Mutating a Minibinder Against 2-C-Methyl-D-Erythritol 2,4-Cyclodiphosphate Synthase

The starting design is a 64-residue minibinder with three helices, set against a helical patch of 2-C-methyl-D-erythritol 2,4-cyclodiphosphate synthase from Thermotogaceae. Binding was never measured, and every structure and effect described here is a computed prediction.

Target sequence: MNLRVGIGTDRHALKKPGKMVLGGVVVSEEVGLKGHSDADVVCHALIDALLGAAALGDIGEYFDQSERWRNASSLVMLKRMRDLLVEKGWTIVNVDVTVTCGAVKLSPFRERMVETLANSLGIDKDSVNVKFKTANNLGFEASEGASAIAVCLISRSSSG

Starting binder sequence: QEPTVSSLYDMMWDGVEENGYKFSDEEKKLLAEIEAKYVQGNDKEAKRLILILIRKMRARAAAQ

Structure prediction before any mutation:
Amino acid sequence: MNLRVGIGTDRHALKKPGKMVLGGVVVSEEVGLKGHSDADVVCHALIDALLGAAALGDIGEYFDQSERWRNASSLVMLKRMRDLLVEKGWTIVNVDVTVTCGAVKLSPFRERMVETLANSLGIDKDSVNVKFKTANNLGFEASEGASAIAVCLISRSSSG
Amino acid sequence: QEPTVSSLYDMMWDGVEENGYKFSDEEKKLLAEIEAKYVQGNDKEAKRLILILIRKMRARAAAQ
């Protein structure tokens, strides 16, 4: 059995007015995050973690700023990354994400985020977790932006 | 031979970028539908729709 761990991070500044998409779910119609894509820090941190676990570099090597990716949803990018890992023989075992954002109450959206991410990753929702922090009025995430940290475990079968 | 959604998507975008192609409003809606089917795990329908999009693009380009 070959097990590998990956970690990824992302952060973006707030944009007002705007629409915020996290984990593929619209969590606010009033404030969003700045970026060229939908600025989904959850999906981006996950992509970065998966690349790290597979030793495939980082997100910028796969998703440049061309028109192709500038308007794509981050869920499409996540599904592309999942498909690349599967093609290389990896199975995604589980993922765990922590989102820090003071601007929007995120807990009501957790179940939808888990379901959406699980579908894109092609894994059971019991293998996906998303956690939220309010930043306790400290630092960048309290009032200026949002961040995410993602960890993943991937495996290749050694049986058979 | 059965191409993947990803290979068809890349082939379509390579053509767009090489030729400066501009999507019609109808084509933009179809692209959004393709992406929705893909993230939902319906690769079969996503492949069917992207082949339709590619044919529409080629027909419109040839008519110009």

On the binder's first helix, D10, D14 and E17 form salt bridges with target R68, and D10 also pairs with target R80. Binder S6 hydrogen bonds to R80, while Y9 lies against target R68 and W69, and W13 against target E67 and R68. On the second helix, E35 touches target V76, V39 covers target L75 and V76, and Y38 rests on target V76, K79 and R80 while hydrogen bonding to target D83. On the third, D43 pairs with target K79, close to the like charge of D83. Each step mutates the incumbent, the best design so far, and is judged against it.

Step 1 changes S to E at position 6 and D to Y at position 10, and is predicted to diminish binding. Binder E6 leaves target R80 for R68 and W69, while Y10 lies against target R68 and R70 without the aspartate's salt bridges. The binder shifts, and W13 slips from target E67 and R68 to N71. The new contacts apparently cannot replace an acid held between arginines. The starting design remains the incumbent.

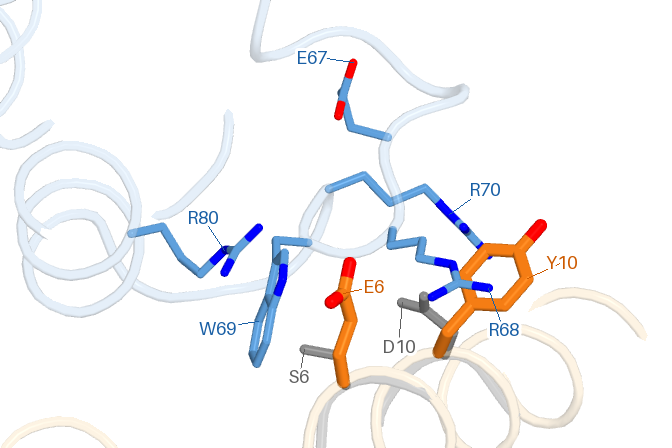
S6E and D10Y near target R68, W69, R70 and R80, with the old binder laid onto the new pose; old side chains are gray, new ones orange and target residues blue. The close-ups each come from a single predicted structure, whose polar contacts are dashed; the discussion ignores those that don't recur across predictions.

Step 2, V to A at position 39, is computed to be favorable. The alanine still touches target L75 and V76, and its backbone gains a hydrogen bond to target S120, although binder Y38 loses its backbone hydrogen bond to target K79. A smaller side chain plausibly lets the second helix settle closer to the target. This variant becomes the incumbent.

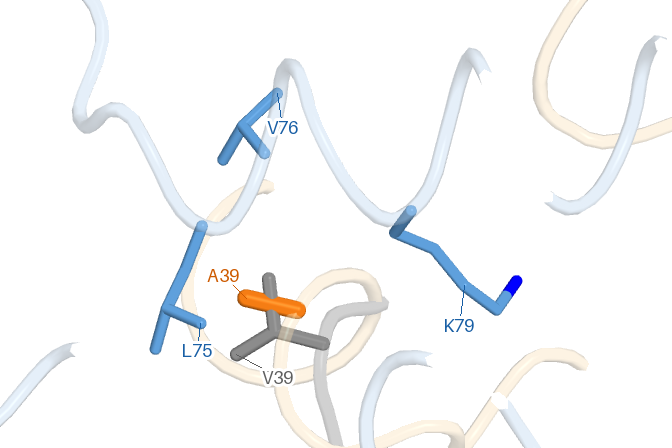
V39A with target L75, V76 and K79.

Step 3 combines E to D at position 35 with Q to E at position 40, an unfavorable pairing in the prediction. The shorter acid still meets target V76, and position 40 still only grazes target N119. Elsewhere, binder S6 gains a hydrogen bond to target R80 and Y9 leaves target W69. These small changes offer no clear explanation, and the pair is dropped.

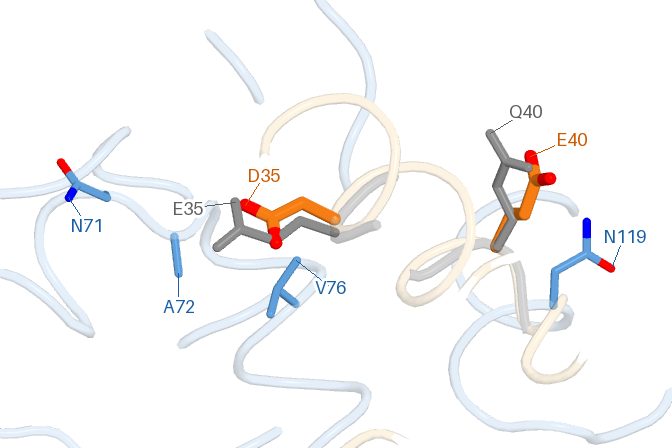
E35D and Q40E with target N71, A72, V76 and N119.

In step 4, E to D at position 17 and Y to I at position 38 are predicted to diminish binding sharply. No reliable pose emerges. Aspartate has less reach toward target R68, and isoleucine lacks both the ring that spreads over target V76, K79 and R80 and the hydroxyl that binds D83. Either loss could be responsible, and neither mutation is kept.

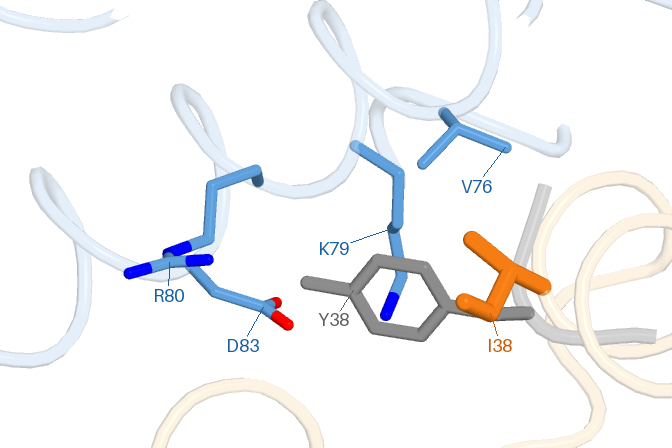
Y38I laid onto the earlier design's pose, with target V76, K79, R80 and D83.

Step 5 changes D to E at position 43 and is computed to be strongly unfavorable. The glutamate keeps the salt bridge to target K79 and remains near D83, but binder Y38 no longer packs against D83, and A39 loses target V76. The extra methylene may push the neighboring helix out of its close fit, so conserving charge is not enough. D43 stays.

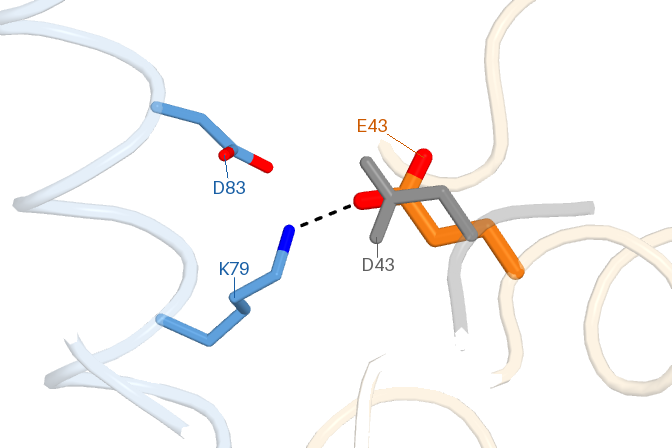
D43E with target K79 and D83.

A large drop in predicted binding follows step 6, E to Q at position 17. The neutral amide finds no lasting partner in place of the salt bridge to target R68. Binder D14 also loses R68, while S6 and Y9 lose their packing on target R80 and W69. Since the side chain's size hardly changes, the charge probably helps position the first helix. E17 is retained.

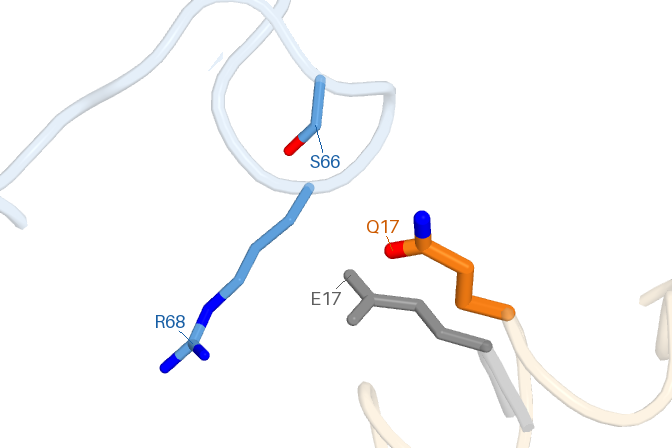
E17Q with target S66 and R68.

Step 7, W to Y at position 13, is predicted to diminish binding greatly. The tryptophan lies against target E67 and R68, whereas the tyrosine variant cannot be placed with confidence. A broad indole suits the aliphatic stems of these residues and can stack with arginine, and the smaller phenol seems a poor substitute. The incumbent stands.

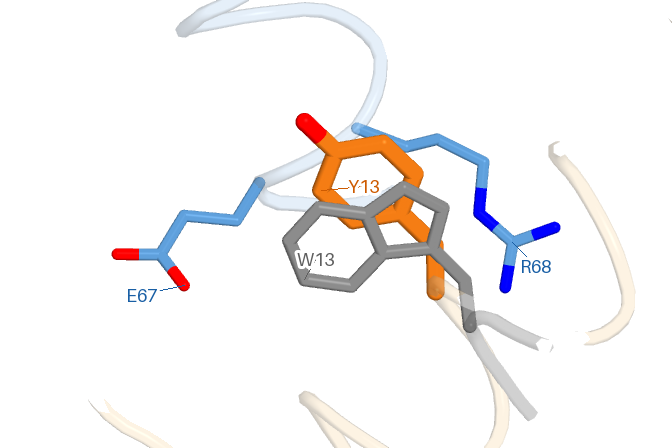
W13Y with target E67 and R68.

Step 8 makes the same mutation, D to E, at positions 10 and 14, with a strongly unfavorable computed result. The aspartates pair with target R68, and D10 with R80 too, but the longer acids yield no dependable pose. Salt bridges need suitable geometry as well as charge, which may be the difficulty at either site. Both aspartates stay.

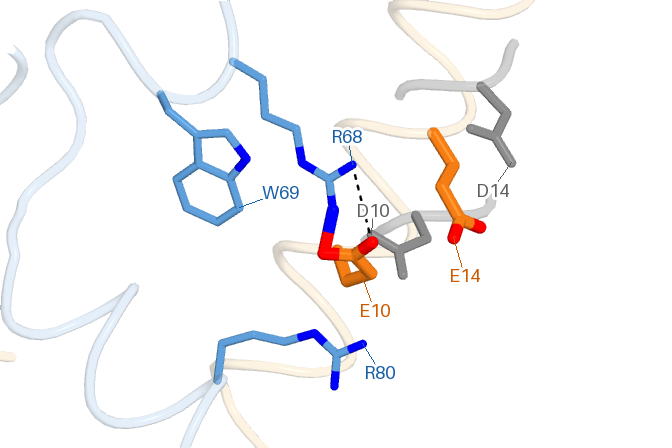
D10E and D14E with target R68, W69 and R80.

With Y to D at position 38 in step 9, predicted binding diminishes steeply. The binder's placement becomes uncertain. Target K79 and R80 might seem to invite an acid, but aspartate gives up the ring's packing on them and on V76, and would put negative charge near target D83. This lone mutation shows the predicted importance of the tyrosine, which is kept.

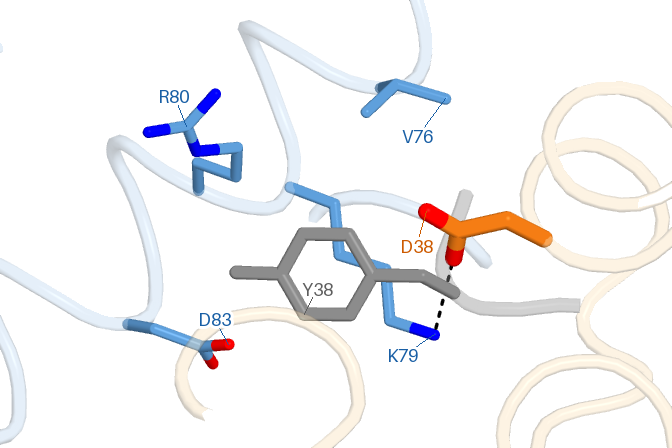
Y38D with target V76, K79, R80 and D83.

Step 10 pairs D to L at position 14 with E to T at position 17 and is computed to be highly unfavorable. Both acids had bridged to target R68, and neither replacement holds a contact. Binder Y38 gains a hydrogen bond to the backbone of target R80, while Y9 leaves target W69. As in step 6, removing negative charge beside R68 is the likely cost. The variant is set aside.

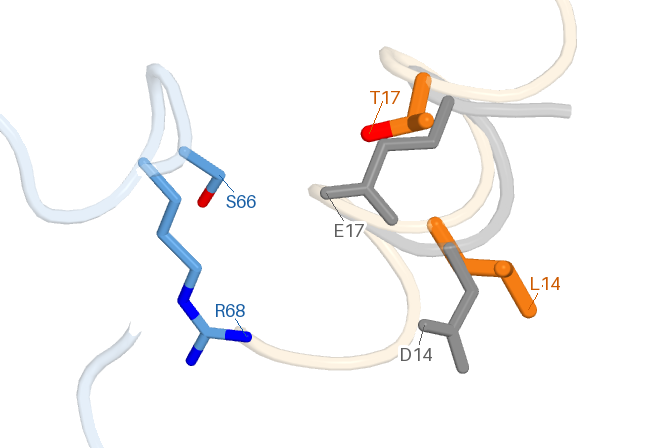
D14L and E17T with target S66 and R68.

Step 11 introduces A to I at position 39 and Q to I at position 40, which together are predicted to diminish binding substantially. Binder I39 touches target L75 and V76 but lacks the backbone hydrogen bond to S120, and I40 loses the faint contact with target N119. Binder Y38 also comes off target R80. Renewed bulk at position 39 would fit the lesson of step 2, although I40 may contribute. Neither is adopted.

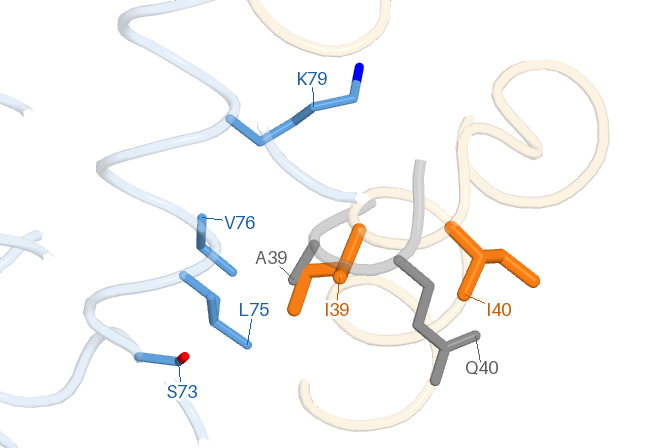
A39I and Q40I with target S73, L75, V76 and K79.

Y to V at position 9, the mutation in step 12, is computed to be very unfavorable. The tyrosine rests against target R68 and W69, and with valine no convincing pose is found. Valine is shorter, and its branched beta carbon is poorly suited to a helix, so either lost contact or a disturbed first helix could be at work. The incumbent is unchanged.

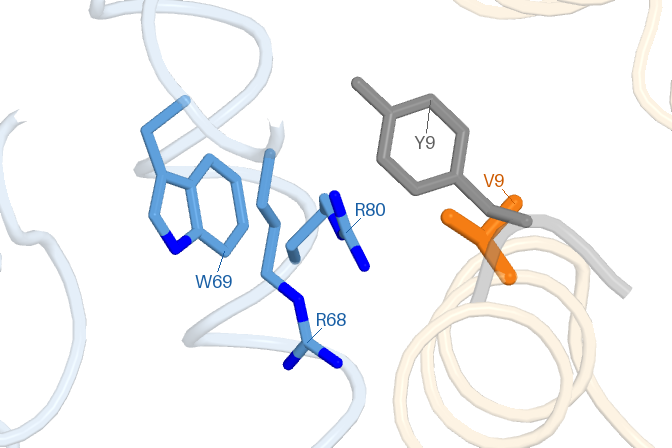
Y9V with target R68, W69 and R80.

Step 13 changes E to Q at position 35 and Q to E at position 40, and is predicted to diminish binding. Binder Q35 keeps target V76 and adds A72, while E40 only brushes target N119. Binder Y38 gains a hydrogen bond to the backbone of target R80, but S6 loses its packing there. E40 is shared with step 3, making it a suspect, though it is never tested alone. The pair is discarded.

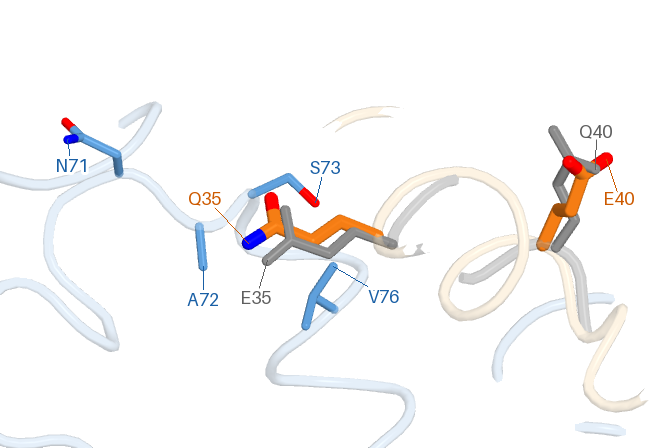
E35Q and Q40E with target N71, A72, S73 and V76.

In step 14, Y to L at position 9 and I to L at position 50 are predicted to boost binding. Binder L9 gives up the tyrosine's contacts with target R68 and W69, and position 50, on the third helix, has no stable target contact before or after. The interface therefore does not explain the gain. Leucine favors helices more than valine or isoleucine does, so a better-formed binder could reconcile this result with step 12. Both mutations enter the incumbent.

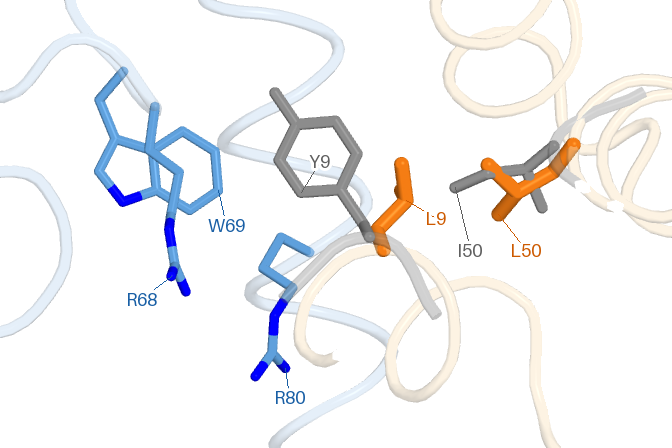
Y9L and I50L with target R68, W69 and R80.

Step 15 couples F to H at position 23 with Y to I at position 38, and the computed effect is severely unfavorable. The variant has no trustworthy pose. Binder F23, in a loop, only skims target E67, whereas Y38 is central to the interface. Losing the tyrosine is the likelier cause, in line with steps 4 and 9, but the histidine's share is unknown. Neither mutation is carried forward.

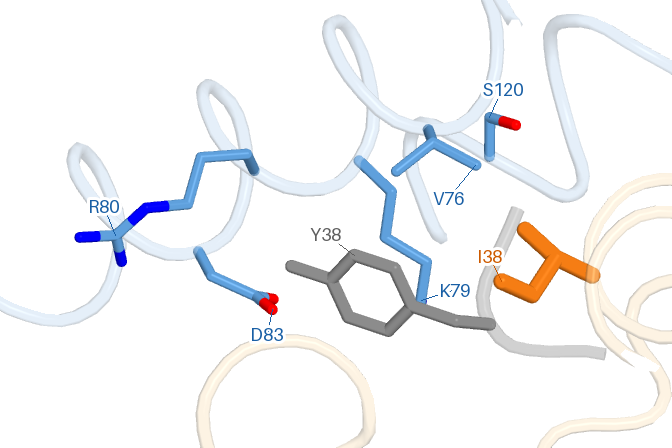
Y38I with target V76, K79, R80, D83 and S120.

Step 16, D to E at position 14 with A to W at position 39, is predicted to diminish binding heavily. No pose can be assigned with assurance. Tryptophan probably cannot fit where alanine nestles against target L75 and V76 and bonds to S120, and the longer acid may also pair less well with target R68. The incumbent holds.

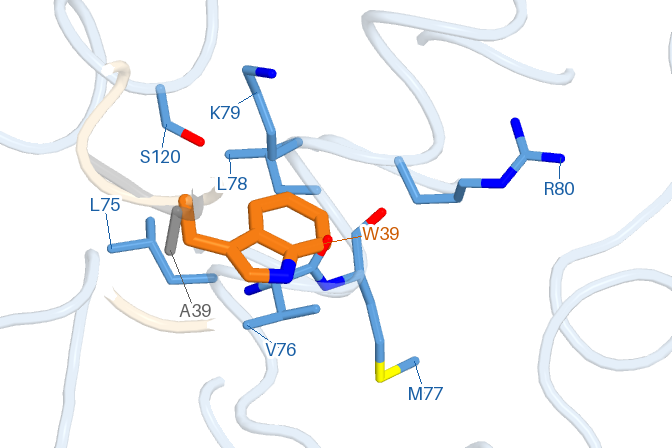
A39W laid onto the earlier design's pose, with target L75, V76, K79, R80 and S120.

For step 17, D to G at position 10, the prediction is strongly unfavorable. The binder loses its well-defined placement. Glycine removes the carboxylate that links target R68 and R80, and may loosen the helix as well. Together with steps 1 and 8, this suggests that aspartate has both the charge and the length this site needs. D10 remains.

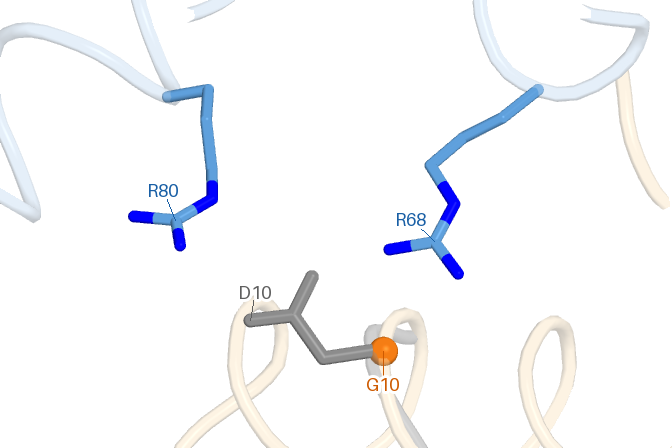
D10G laid onto the earlier design's pose, with target R68 and R80.

Step 18 changes D to K at position 14 and D to G at position 43, and is predicted to diminish binding by a wide margin. Neither new residue keeps a contact, so their salt bridges to target R68 and K79 vanish, and binder S6 moves from target R80 to D83. Lysine may be repelled by R68, and any relief from removing an acid near D83 appears insufficient. Both mutations are dropped.

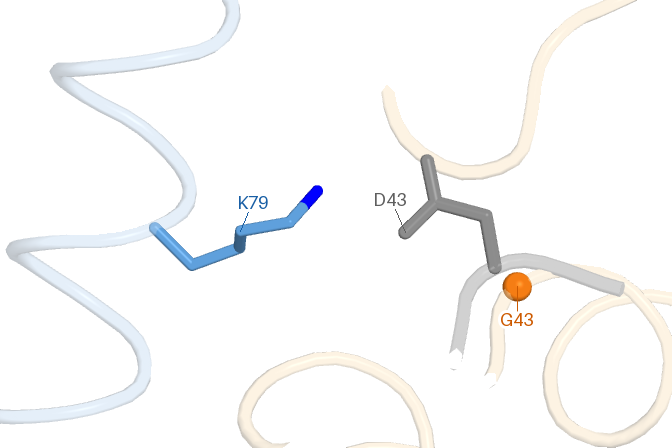
D43G with target K79.

Step 19 brings E to P at position 2 and S to A at position 6, and is computed to be favorable. Position 2, in the opening loop, stays clear of the target. Binder A6 keeps the packing on target R80 and extends it to D83, while D14 loses its salt bridge to target R68. Alanine may fit more snugly and steady the helix, but its effect cannot be separated from the proline's. This variant becomes the incumbent.

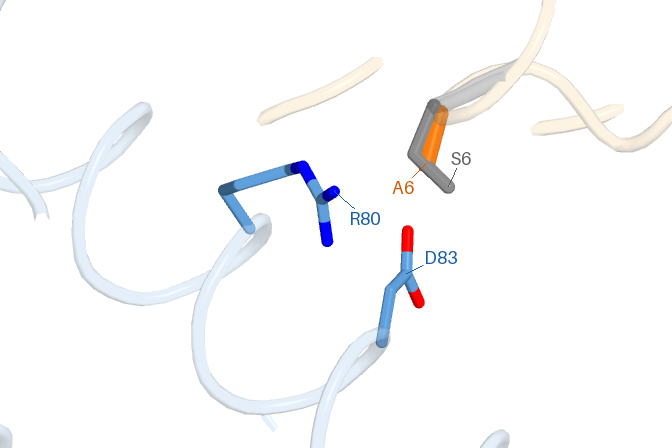
S6A with target R80 and D83.

That incumbent is the best design overall, with a confidently modelled interface and much better predicted binding than the start. It carries E to P at position 2, S to A at 6, Y to L at 9, V to A at 39 and I to L at 50.

Final binder sequence: QPPTVASLLDMMWDGVEENGYKFSDEEKKLLAEIEAKYAQGNDKEAKRLLLILIRKMRARAAAQ

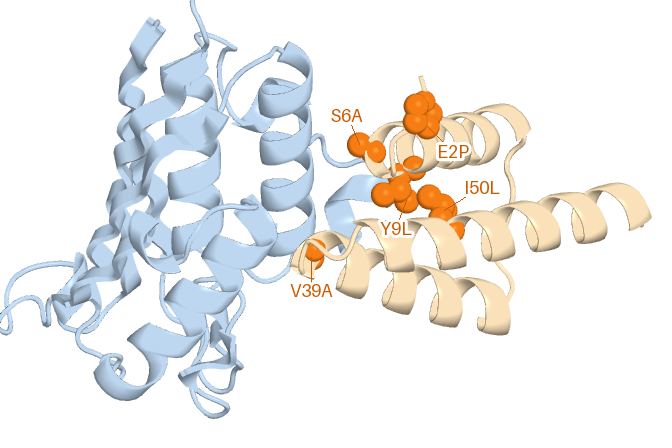
The final complex, with the target pale blue, the binder pale orange and side chains that differ from the start as orange spheres.

Against this target, the predictions favor short acids at binder position 10, between target R68 and R80, and at position 43, beside target K79. They favor tryptophan at 13 against target E67 and R68, and tyrosine at 38, where a ring covers target V76, K79 and R80 and a hydroxyl reaches D83. Position 39 does best with alanine, close to target L75, V76 and S120. Alanine at 6 and leucine at 9 are also favored, though each arrived with another mutation.

The predictions further support keeping binder E17 and, less directly, D14, E35 and Q40, even though of these only E35, on target V76, makes a steady contact in the final model. They argue against lengthening or removing the interface aspartates, neutralizing E17, shrinking the aromatics at 13 and 38, placing valine at 9 or adding bulk at 39.